Interviewer: What is the target?

Designer: It is the UPF0225 protein H7327_08380 from Pseudomonadota, or possibly one domain of it. The site spans helices, strands and loops, mixing aromatic and acidic side chains.

Interviewer: The target sequence is: MPVKTSKRPDASTCACPACPCCSGLAYAACCGHFHQGAPVPTAGQLMRARYSAYVLHDHAFILSSWHPDTRPSVEEAGPDSQTRWLGLEVRQQTESGDTATVEFVARYKIGGRAQRLHEVSRFVREGGWWFYADGSFPKEQEQ

The starting antibody Fv is: VH: QVQLKESGPGILQPSQTLSLTCSFSGFSLPIDRIGVSWIRQPSGKGLEWLAHIFYREFEAYNPSLKSRLKISKDTSNNQVFLKITSVDTADTATYYCVQERNGYWGQGTSVTVSS VL: DIVLTQSPGSLAVSLGQRATISCRASESPNPIHPRIFHWYQQKPGQPPKLLIYRTSKRASGIPDRFSGSGSRTDFTLTINPVEADDVATYYCQQRQLSTLTFGAGTKLEIK

This is the structural model for those sequences.
Amino acid sequence: MPVKTSKRPDASTCACPACPCCSGLAYAACCGHFHQGAPVPTAGQLMRARYSAYVLHDHAFILSSWHPDTRPSVEEAGPDSQTRWLGLEVRQQTESGDTATVEFVARYKIGGRAQRLHEVSRFVREGGWWFYADGSFPKEQEQ
Amino acid sequence: QVQLKESGPGILQPSQTLSLTCSFSGFSLPIDRIGVSWIRQPSGKGLEWLAHIFYREFEAYNPSLKSRLKISKDTSNNQVFLKITSVDTADTATYYCVQERNGYWGQGTSVTVSS
Amino acid sequence: DIVLTQSPGSLAVSLGQRATISCRASESPNPIHPRIFHWYQQKPGQPPKLLIYRTSKRASGIPDRFSGSGSRTDFTLTINPVEADDVATYYCQQRQLSTLTFGAGTKLEIK
């Protein structure tokens, strides 16, 4: 489990600071391994690696980690240069056999307006590899 | 060759549980790696998505109705089920099961909740 | 919650003319999940029939006088030329992840 820190990393830098996924680890020791092809052991780590890939515009990792049955087309998943990512909060995680869920909140800006993405992502393991499959948006009745 | 057929009770009383069955042929959830949705339409009104079940044990629900809905499946018999608890007259509608990826719809089953 | 607003609510068009139906989503798509967008045709007493999927692709058996376009929040269905068989209600539908939303519908009539 990554060690939590009291500060969120600056999501715009890759040189020496913490991983964009807000794990508190350096990128090279966290999501960087997975972006270089190391097998991702858990759905939670895959979700963090996918978030970091969005921050870093690693479209190859985003598409290859997406289950083929739910993967968008290249045209649909084209680059989004308008989004500035502000941080990631990982909440509840579950795993049962070859399926898993990860609940998270990601904060971002588009056009200067701050927004949040609250999702319960679903993951499947096939052939020893975790893939992002789909997810749902929880109702704003969070209480 | 793809076919979906809904079945249900036709008429219910308020507070009862609505149970619907979708029987389908021409595809298989696990073999074709797809899911089925339930969608309803009150007479003269628009379409409302209720729930989706995937070939794995993943389920999604309309957030406004989630507390009253349960979707399930029997993959060996090519069936998907929907339950709606505590029905009232607002649940009167035609209910469709849908293989949304390819746009295959059943003919629908009419459900009336009468006082 | 995403709301799809269709415009107009009803439309009367002469045979041979162009009909244009618009659908606007209440929010931009999130940056992770593309908005998957479809158009359906529904005639009285029948289930909806898929016309256009993924914004602009015609479903099997749909003639090329039906076309779709748009992106992000603004989508358009065009019928050109309109024929008598096109009298129906048309619905837009969007999906982000597993959550589906439909527009309220546009009734097309021949005048």
């Amino acid at each position: 489990m990554p060690v939590k820190t009291s500060k969120r990393p600056d999501a715009s830098t890759c040189a020496c600071p913490a991983c964009p996924c807000c794990s508190g680890l350096a990128y090279a020791a966290c999501c960087g391994h997975f972006h270089q092809g190391a097998p991702v052991p858990t759905a939670g780590q895959l979700m963090r690696a996918r978030y970091s890939a969005y921050v870093l515009h690693d479209h190859a990792f985003i598409l290859s980690s997406w289950h083929p049955d739910t993967r968008p087309s290249v045209e649909e998943a084209g680059p989004d240069s308008q989004t500035r990512w502000l941080g990631l909060e990982v909440r509840q995680q579950t795993e049962s056999g070859d399926t898993a869920t990860v609940e998270f909140v990601a904060r971002y800006k588009i056009g200067g307006r701050a927004q949040r993405l609250h999702e319960v992502s679903r993951f499947v393991r096939e052939g020893g590899w975790w893939f992002y499959a789909d997810g749902s948006f929880p109702k704003e009745q969070e209480q | 060759q793809v076919q979906l057929k809904e079945s249900g009770p036709g008429i219910l009383q308020p507070s009862q549980t609505l149970s619907l069955t979708c029987s389908f042929s021409g595809f298989s959830l696990p073999i074709d790696r797809i899911g089925v949705s339930w969608i309803r339409q009150p007479s003269g009104k628009g379409l409302e998505w209720l729930a989706h079940i995937f070939y794995r044990e993943f389920e999604a629900y309309n957030p406004s109705l989630k507390s009253r809905l349960k979707i399930s499946k029997d993959t060996s018999n090519n069936q998907v089920f929907l339950k709606i608890t505590s029905v009232d007259t607002a649940d009167t509608a035609t209910y469709y099961c849908v293989q949304e990826r390819n746009g295959y719809w059943g003919q629908g089953t009419s459900v009336t909740v009468s006082s | 919650d995403i709301v799809l607003t269709q415009s107009p609510g009803s439309l009367a068009v002469s045979l041979g003319q162009r009909a244009t139906i618009s659908c606007r989503a209440s929010e931009s798509p999130n940056p992770i999940h593309p908005r998957i967008f479809h158009w359906y045709q529904q005639k009285p007493g029948q289930p909806p029939k898929l016309l256009i999927y993924r914004t602009s692709k015609r479903a099997s058996g749909i003639p090329d006088r039906f076309s779709g376009s748009g992106s992000r929040t603004d989508f358009t269905l065009t019928i050109n030329p309109v024929e008598a068989d096109d009298v129906a209600t048309y619905y837009c539908q969007q999906r982000q992840l597993s959550t589906l939303t439909f527009g309220a519908g546009t009734k097309l009539e021949i005048k």

How should we read the results?

Designer: All structures and binding effects are computed, not measured, and may be mistaken. H: and L: mark the heavy and light chains, each numbered sequentially; target residues have no prefix. The baseline is the best design so far.

Interviewer: Take H:R56→N. The arginine touches V124 and forms a salt bridge with E126.

Designer: The calculation sees essentially no difference, so the baseline stays. Asparagine only grazes V124, suggesting that the bridge matters little in this pose.

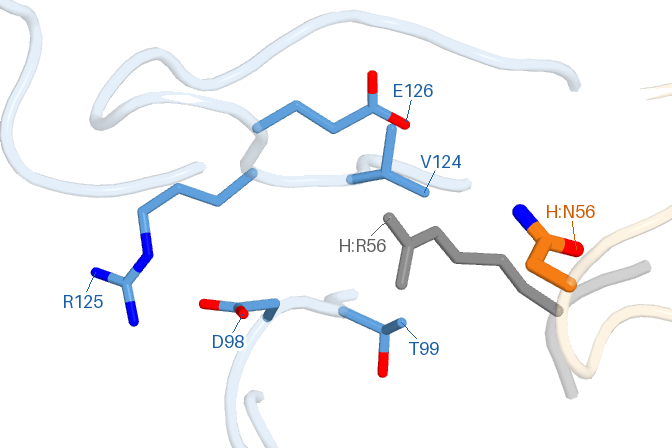
H:R56→N near V124 and E126, with the old side chain gray, the new one orange and target residues blue. In every panel, a dashed line is a polar contact in that particular model; the text goes by what most predictions agree on, which may be fewer bonds.

Interviewer: What about L:S98→T, where serine hydrogen-bonds to D134?

Designer: This mutant is expected to be a weaker binder and has no reliable pose. Threonine keeps a hydroxyl, so its extra methyl may be the difficulty.

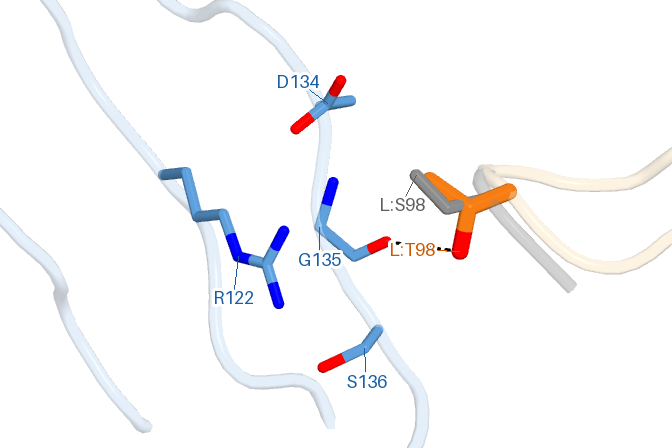
L:S98→T near D134, G135 and S136.

Interviewer: H:Y55→N replaces a tyrosine that hydrogen-bonds to E126.

Designer: The calculation disfavors it and cannot place the binder with confidence. Asparagine can hydrogen-bond too, but perhaps lacks the ring's reach and surface.

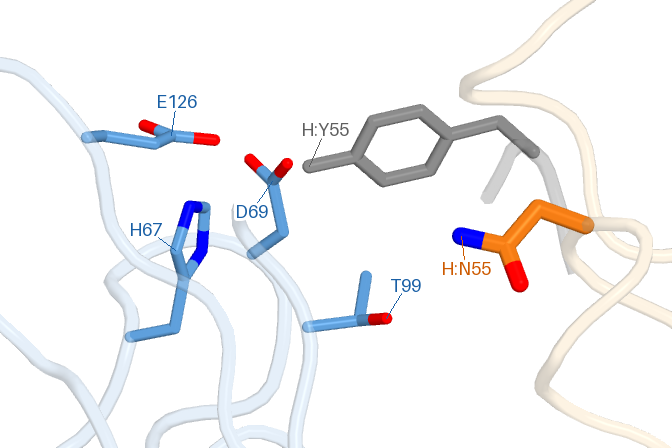
H:Y55→N laid onto the earlier pose, near H67, D69 and E126.

Interviewer: And H:F58→L? The phenylalanine rests against R122, V124 and A133.

Designer: That is expected to be a much stronger binder, and it becomes the baseline. The pose shifts: leucine keeps V124 and A133, adds H67 and D69, and makes a backbone hydrogen bond to D69. H:Y55 and H:R56 reach P68, and H:R56 gains its own backbone bond to D69. Meanwhile, L:R54 loses its E76 salt bridge and L:I32 its backbone bond to Y54. A smaller hydrophobic side chain probably lets this heavy-chain loop settle against the target's H67–D69 loop.

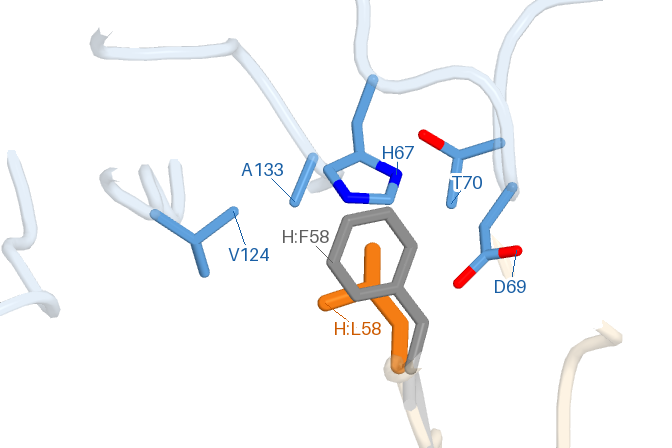
H:F58→L near H67, D69, V124 and A133, with the old binder laid onto the new pose.

Interviewer: In that baseline, H:F54 lies against D69 and T70. How does H:F54→K fare?

Designer: It is strongly disfavored by the calculation. Lysine hardly reaches either residue, despite D69's opposite charge. The pose moves, restoring L:R54's bridge to E76 but costing the P68 contacts and H:R56's bond to D69. The flat ring seems to brace this loop.

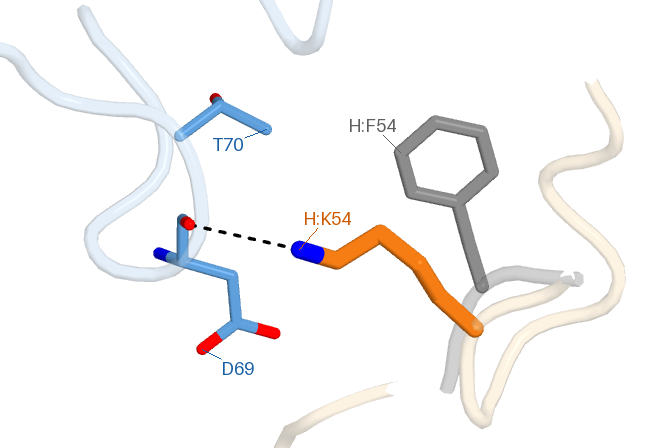
H:F54→K near D69 and T70, with the old binder laid onto the new pose.

Interviewer: L:P34→F changes a proline that touches P72.

Designer: We expect a weaker binder. Phenylalanine meets E76 instead, and salt bridges appear from L:R54 to E76 and L:K57 to E75. Those apparently cannot make up for proline, whose rigidity may shape this light-chain loop.

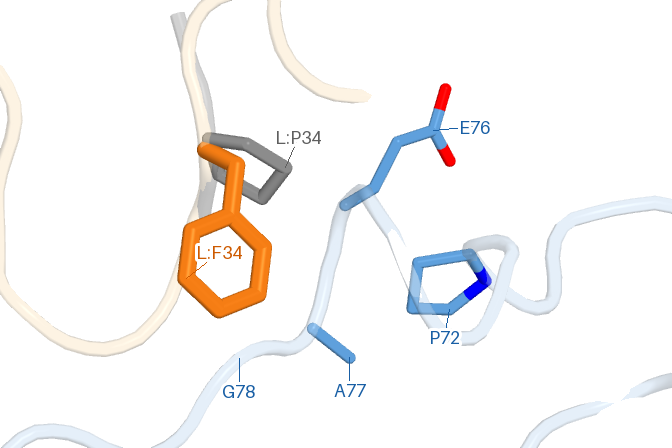
L:P34→F near P72, E76 and A77.

Interviewer: L:R95 forms a salt bridge with E76. What does L:R95→Y do?

Designer: The calculation disfavors it heavily. Tyrosine finds no lasting target contact, and L:L97 loses touch with D134. L:R54 pairs with E76 instead, so the positive charge seems most useful coming from L:R95.

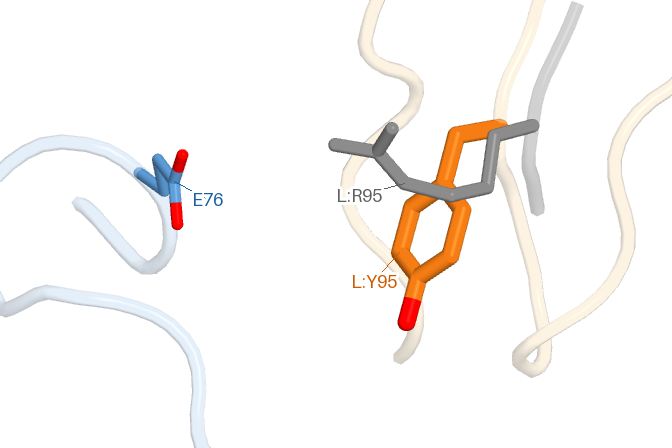
L:R95→Y near E76.

Interviewer: How about H:Y55→L, with the tyrosine now against P68 and D69?

Designer: A weaker binder is expected. Leucine contacts H67 and V124 in a shifted pose, while H:R56 loses P68 and H:E57 loses a backbone bond to D69. H:E57 also moves away from the like-charged E126, but that relief seems too small to offset losing the ring.

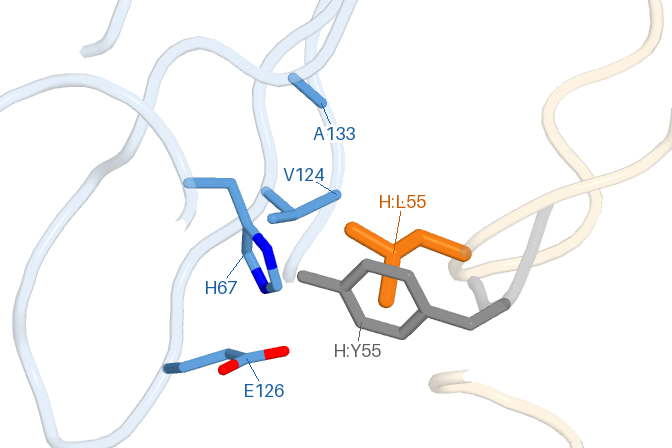
H:Y55→L near H67, V124 and E126, with the old binder laid onto the new pose.

Interviewer: L:P34→L puts leucine in place of the proline beside P72.

Designer: This mutant is disfavored. Leucine lies against E76 and A77 and, like phenylalanine, gives up P72. That contact, or proline's hold on the backbone, may be what counts.

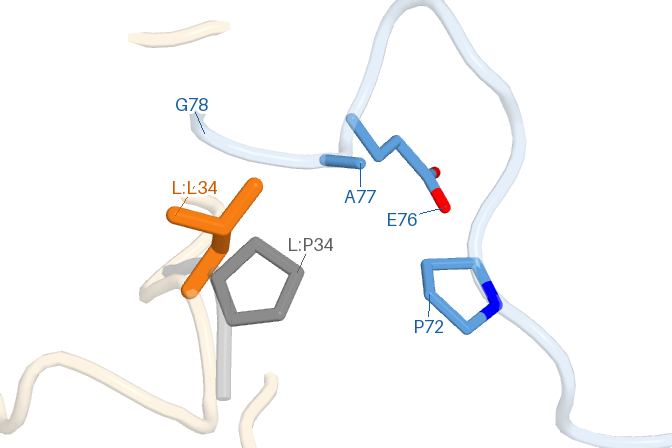
L:P34→L near P72, E76 and A77.

Interviewer: And L:S98→Y? Serine both touches and hydrogen-bonds to D134.

Designer: It is expected to bind more weakly. Tyrosine reaches T70 instead, while L:P34 loses P72 and L:L97 loses D134. Together with threonine, this suggests little tolerance for anything larger than serine.

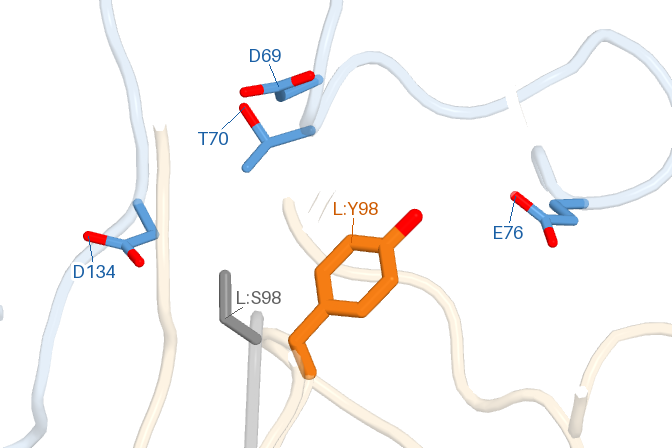
L:S98→Y near T70 and D134.

Interviewer: H:F54→M swaps the ring beside D69 and T70 for a flexible, nonpolar chain.

Designer: The expectation is a far weaker binder, with no dependable pose. Neither methionine nor lysine stands in for phenylalanine, which points to ring shape as well as hydrophobicity.

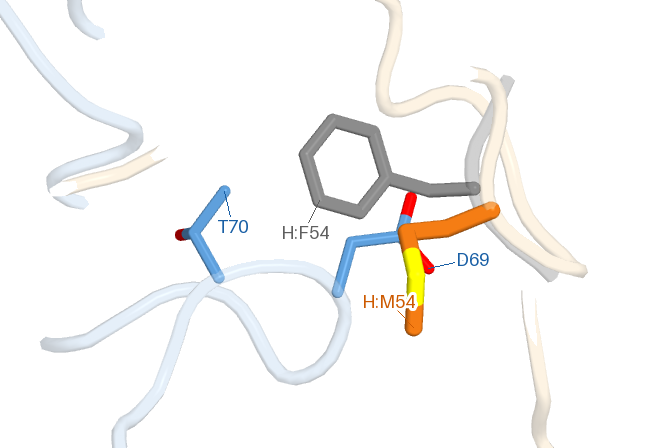
H:F54→M laid onto the earlier pose, near D69 and T70.

Interviewer: What of H:Y55→M, at the tyrosine touching P68 and D69?

Designer: That is sharply disfavored. Methionine touches H67 and the pose shifts. Contacts appear elsewhere, including a hydrogen bond from H:R101 to the D69 backbone, but H:R56 loses P68, its bond to D69 and its E126 bridge. The tyrosine ring probably helps position its neighbors.

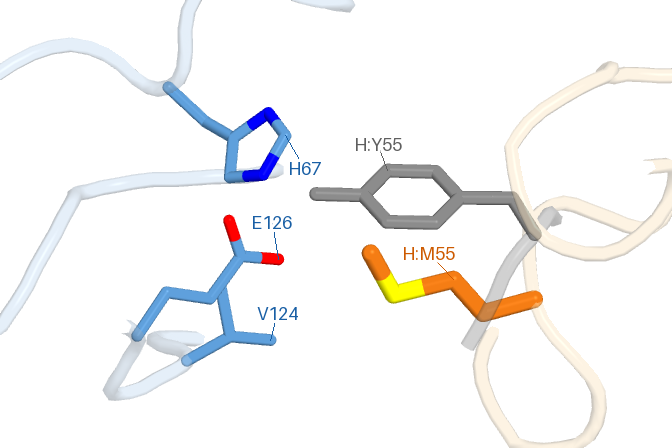
H:Y55→M near H67, V124 and E126, with the old binder laid onto the new pose.

Interviewer: H:L58 contacts H67, V124 and A133, plus D69, with which it makes a backbone bond. What happens with H:L58→N?

Designer: It is expected to be a much weaker binder, and no trustworthy pose emerges. Asparagine is close to leucine in size but polar, so it likely suits the nonpolar V124 and A133 poorly.

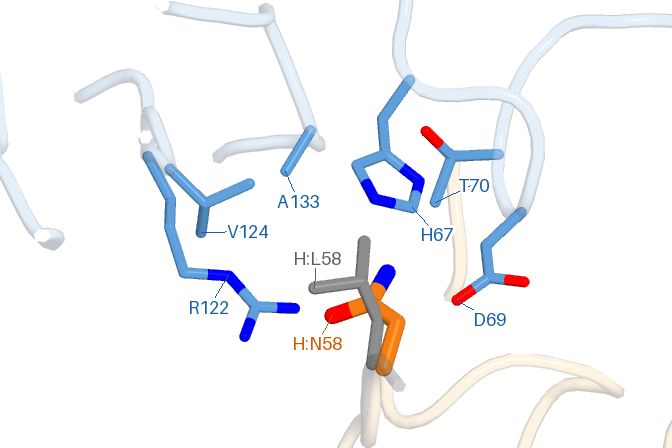
H:L58→N laid onto the earlier pose, near H67, D69, V124 and A133.

Interviewer: Consider L:L97→E. The leucine sits against D134, G135 and F137.

Designer: The calculation strongly disfavors this swap. Glutamate keeps F137 and hydrogen-bonds to the G135 backbone, but H:L58 loses A133 and L:S98 fits less snugly against D134. A negative charge near E119 and D134 is plausibly unwelcome.

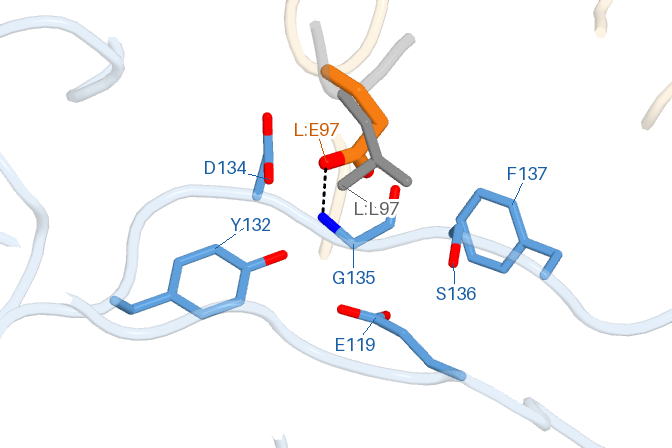
L:L97→E near E119, D134, G135 and F137.

Interviewer: And L:I32→M, where isoleucine touches Y54, W85 and L117?

Designer: This mutant is favored by the calculation and becomes the baseline. Methionine keeps those contacts, adds Y51 and F104, and restores the backbone bond to Y54. H:E57 gains a hydrogen bond to H67, though H:E59 loses its bond to R122, and L:L97 and L:S98 lose their contact and hydrogen bond, respectively, with D134. The longer, unbranched side chain probably fills this aromatic pocket better.

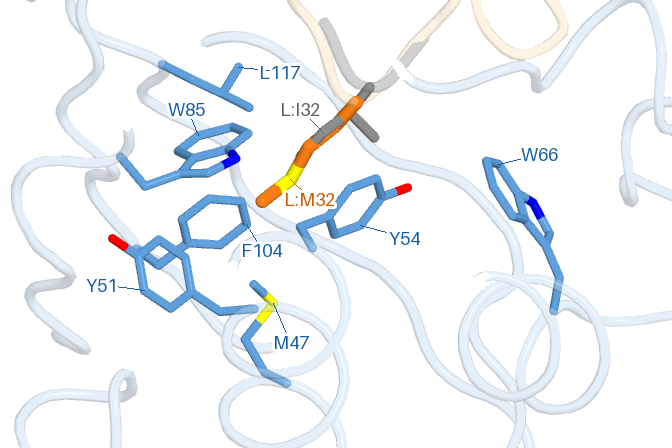
L:I32→M among Y51, Y54, W85, F104 and L117.

Interviewer: Which design is best overall?

Designer: H:F58→L + L:I32→M, which is expected to be a much stronger binder than the start and has a confidently predicted interface. Its sequence is: VH: QVQLKESGPGILQPSQTLSLTCSFSGFSLPIDRIGVSWIRQPSGKGLEWLAHIFYRELEAYNPSLKSRLKISKDTSNNQVFLKITSVDTADTATYYCVQERNGYWGQGTSVTVSS VL: DIVLTQSPGSLAVSLGQRATISCRASESPNPMHPRIFHWYQQKPGQPPKLLIYRTSKRASGIPDRFSGSGSRTDFTLTINPVEADDVATYYCQQRQLSTLTFGAGTKLEIK

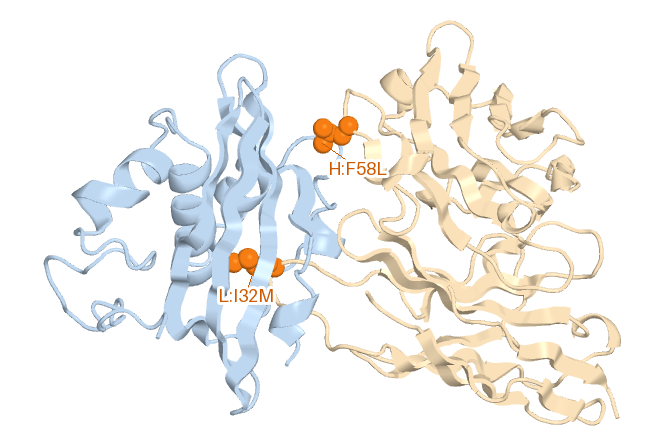
The final complex, with the target pale blue, the binder pale orange and the side chains of H:F58→L + L:I32→M as orange spheres.

Interviewer: So what does this target want from a binder?

Designer: Along the target's H67–T70 loop, the predictions favor aromatic rings at H:54 and H:55, and a compact hydrophobic leucine at H:58, beside A133. In the light chain, they favor methionine at L:32 for the aromatic pocket, arginine at L:95 for E76 and leucine at L:97 against F137. L:P31 against W85 and L:H33 bonding to E119 and Y132 also carry the interface, though neither is varied.

The predictions argue against removing those heavy-chain rings, replacing L:P34 with a bulky hydrophobic residue, enlarging L:S98, or putting a polar residue at H:58 or an acid at L:97. New salt bridges elsewhere do not rescue such swaps; the favored changes appear to improve hydrophobic fit and backbone hydrogen bonding.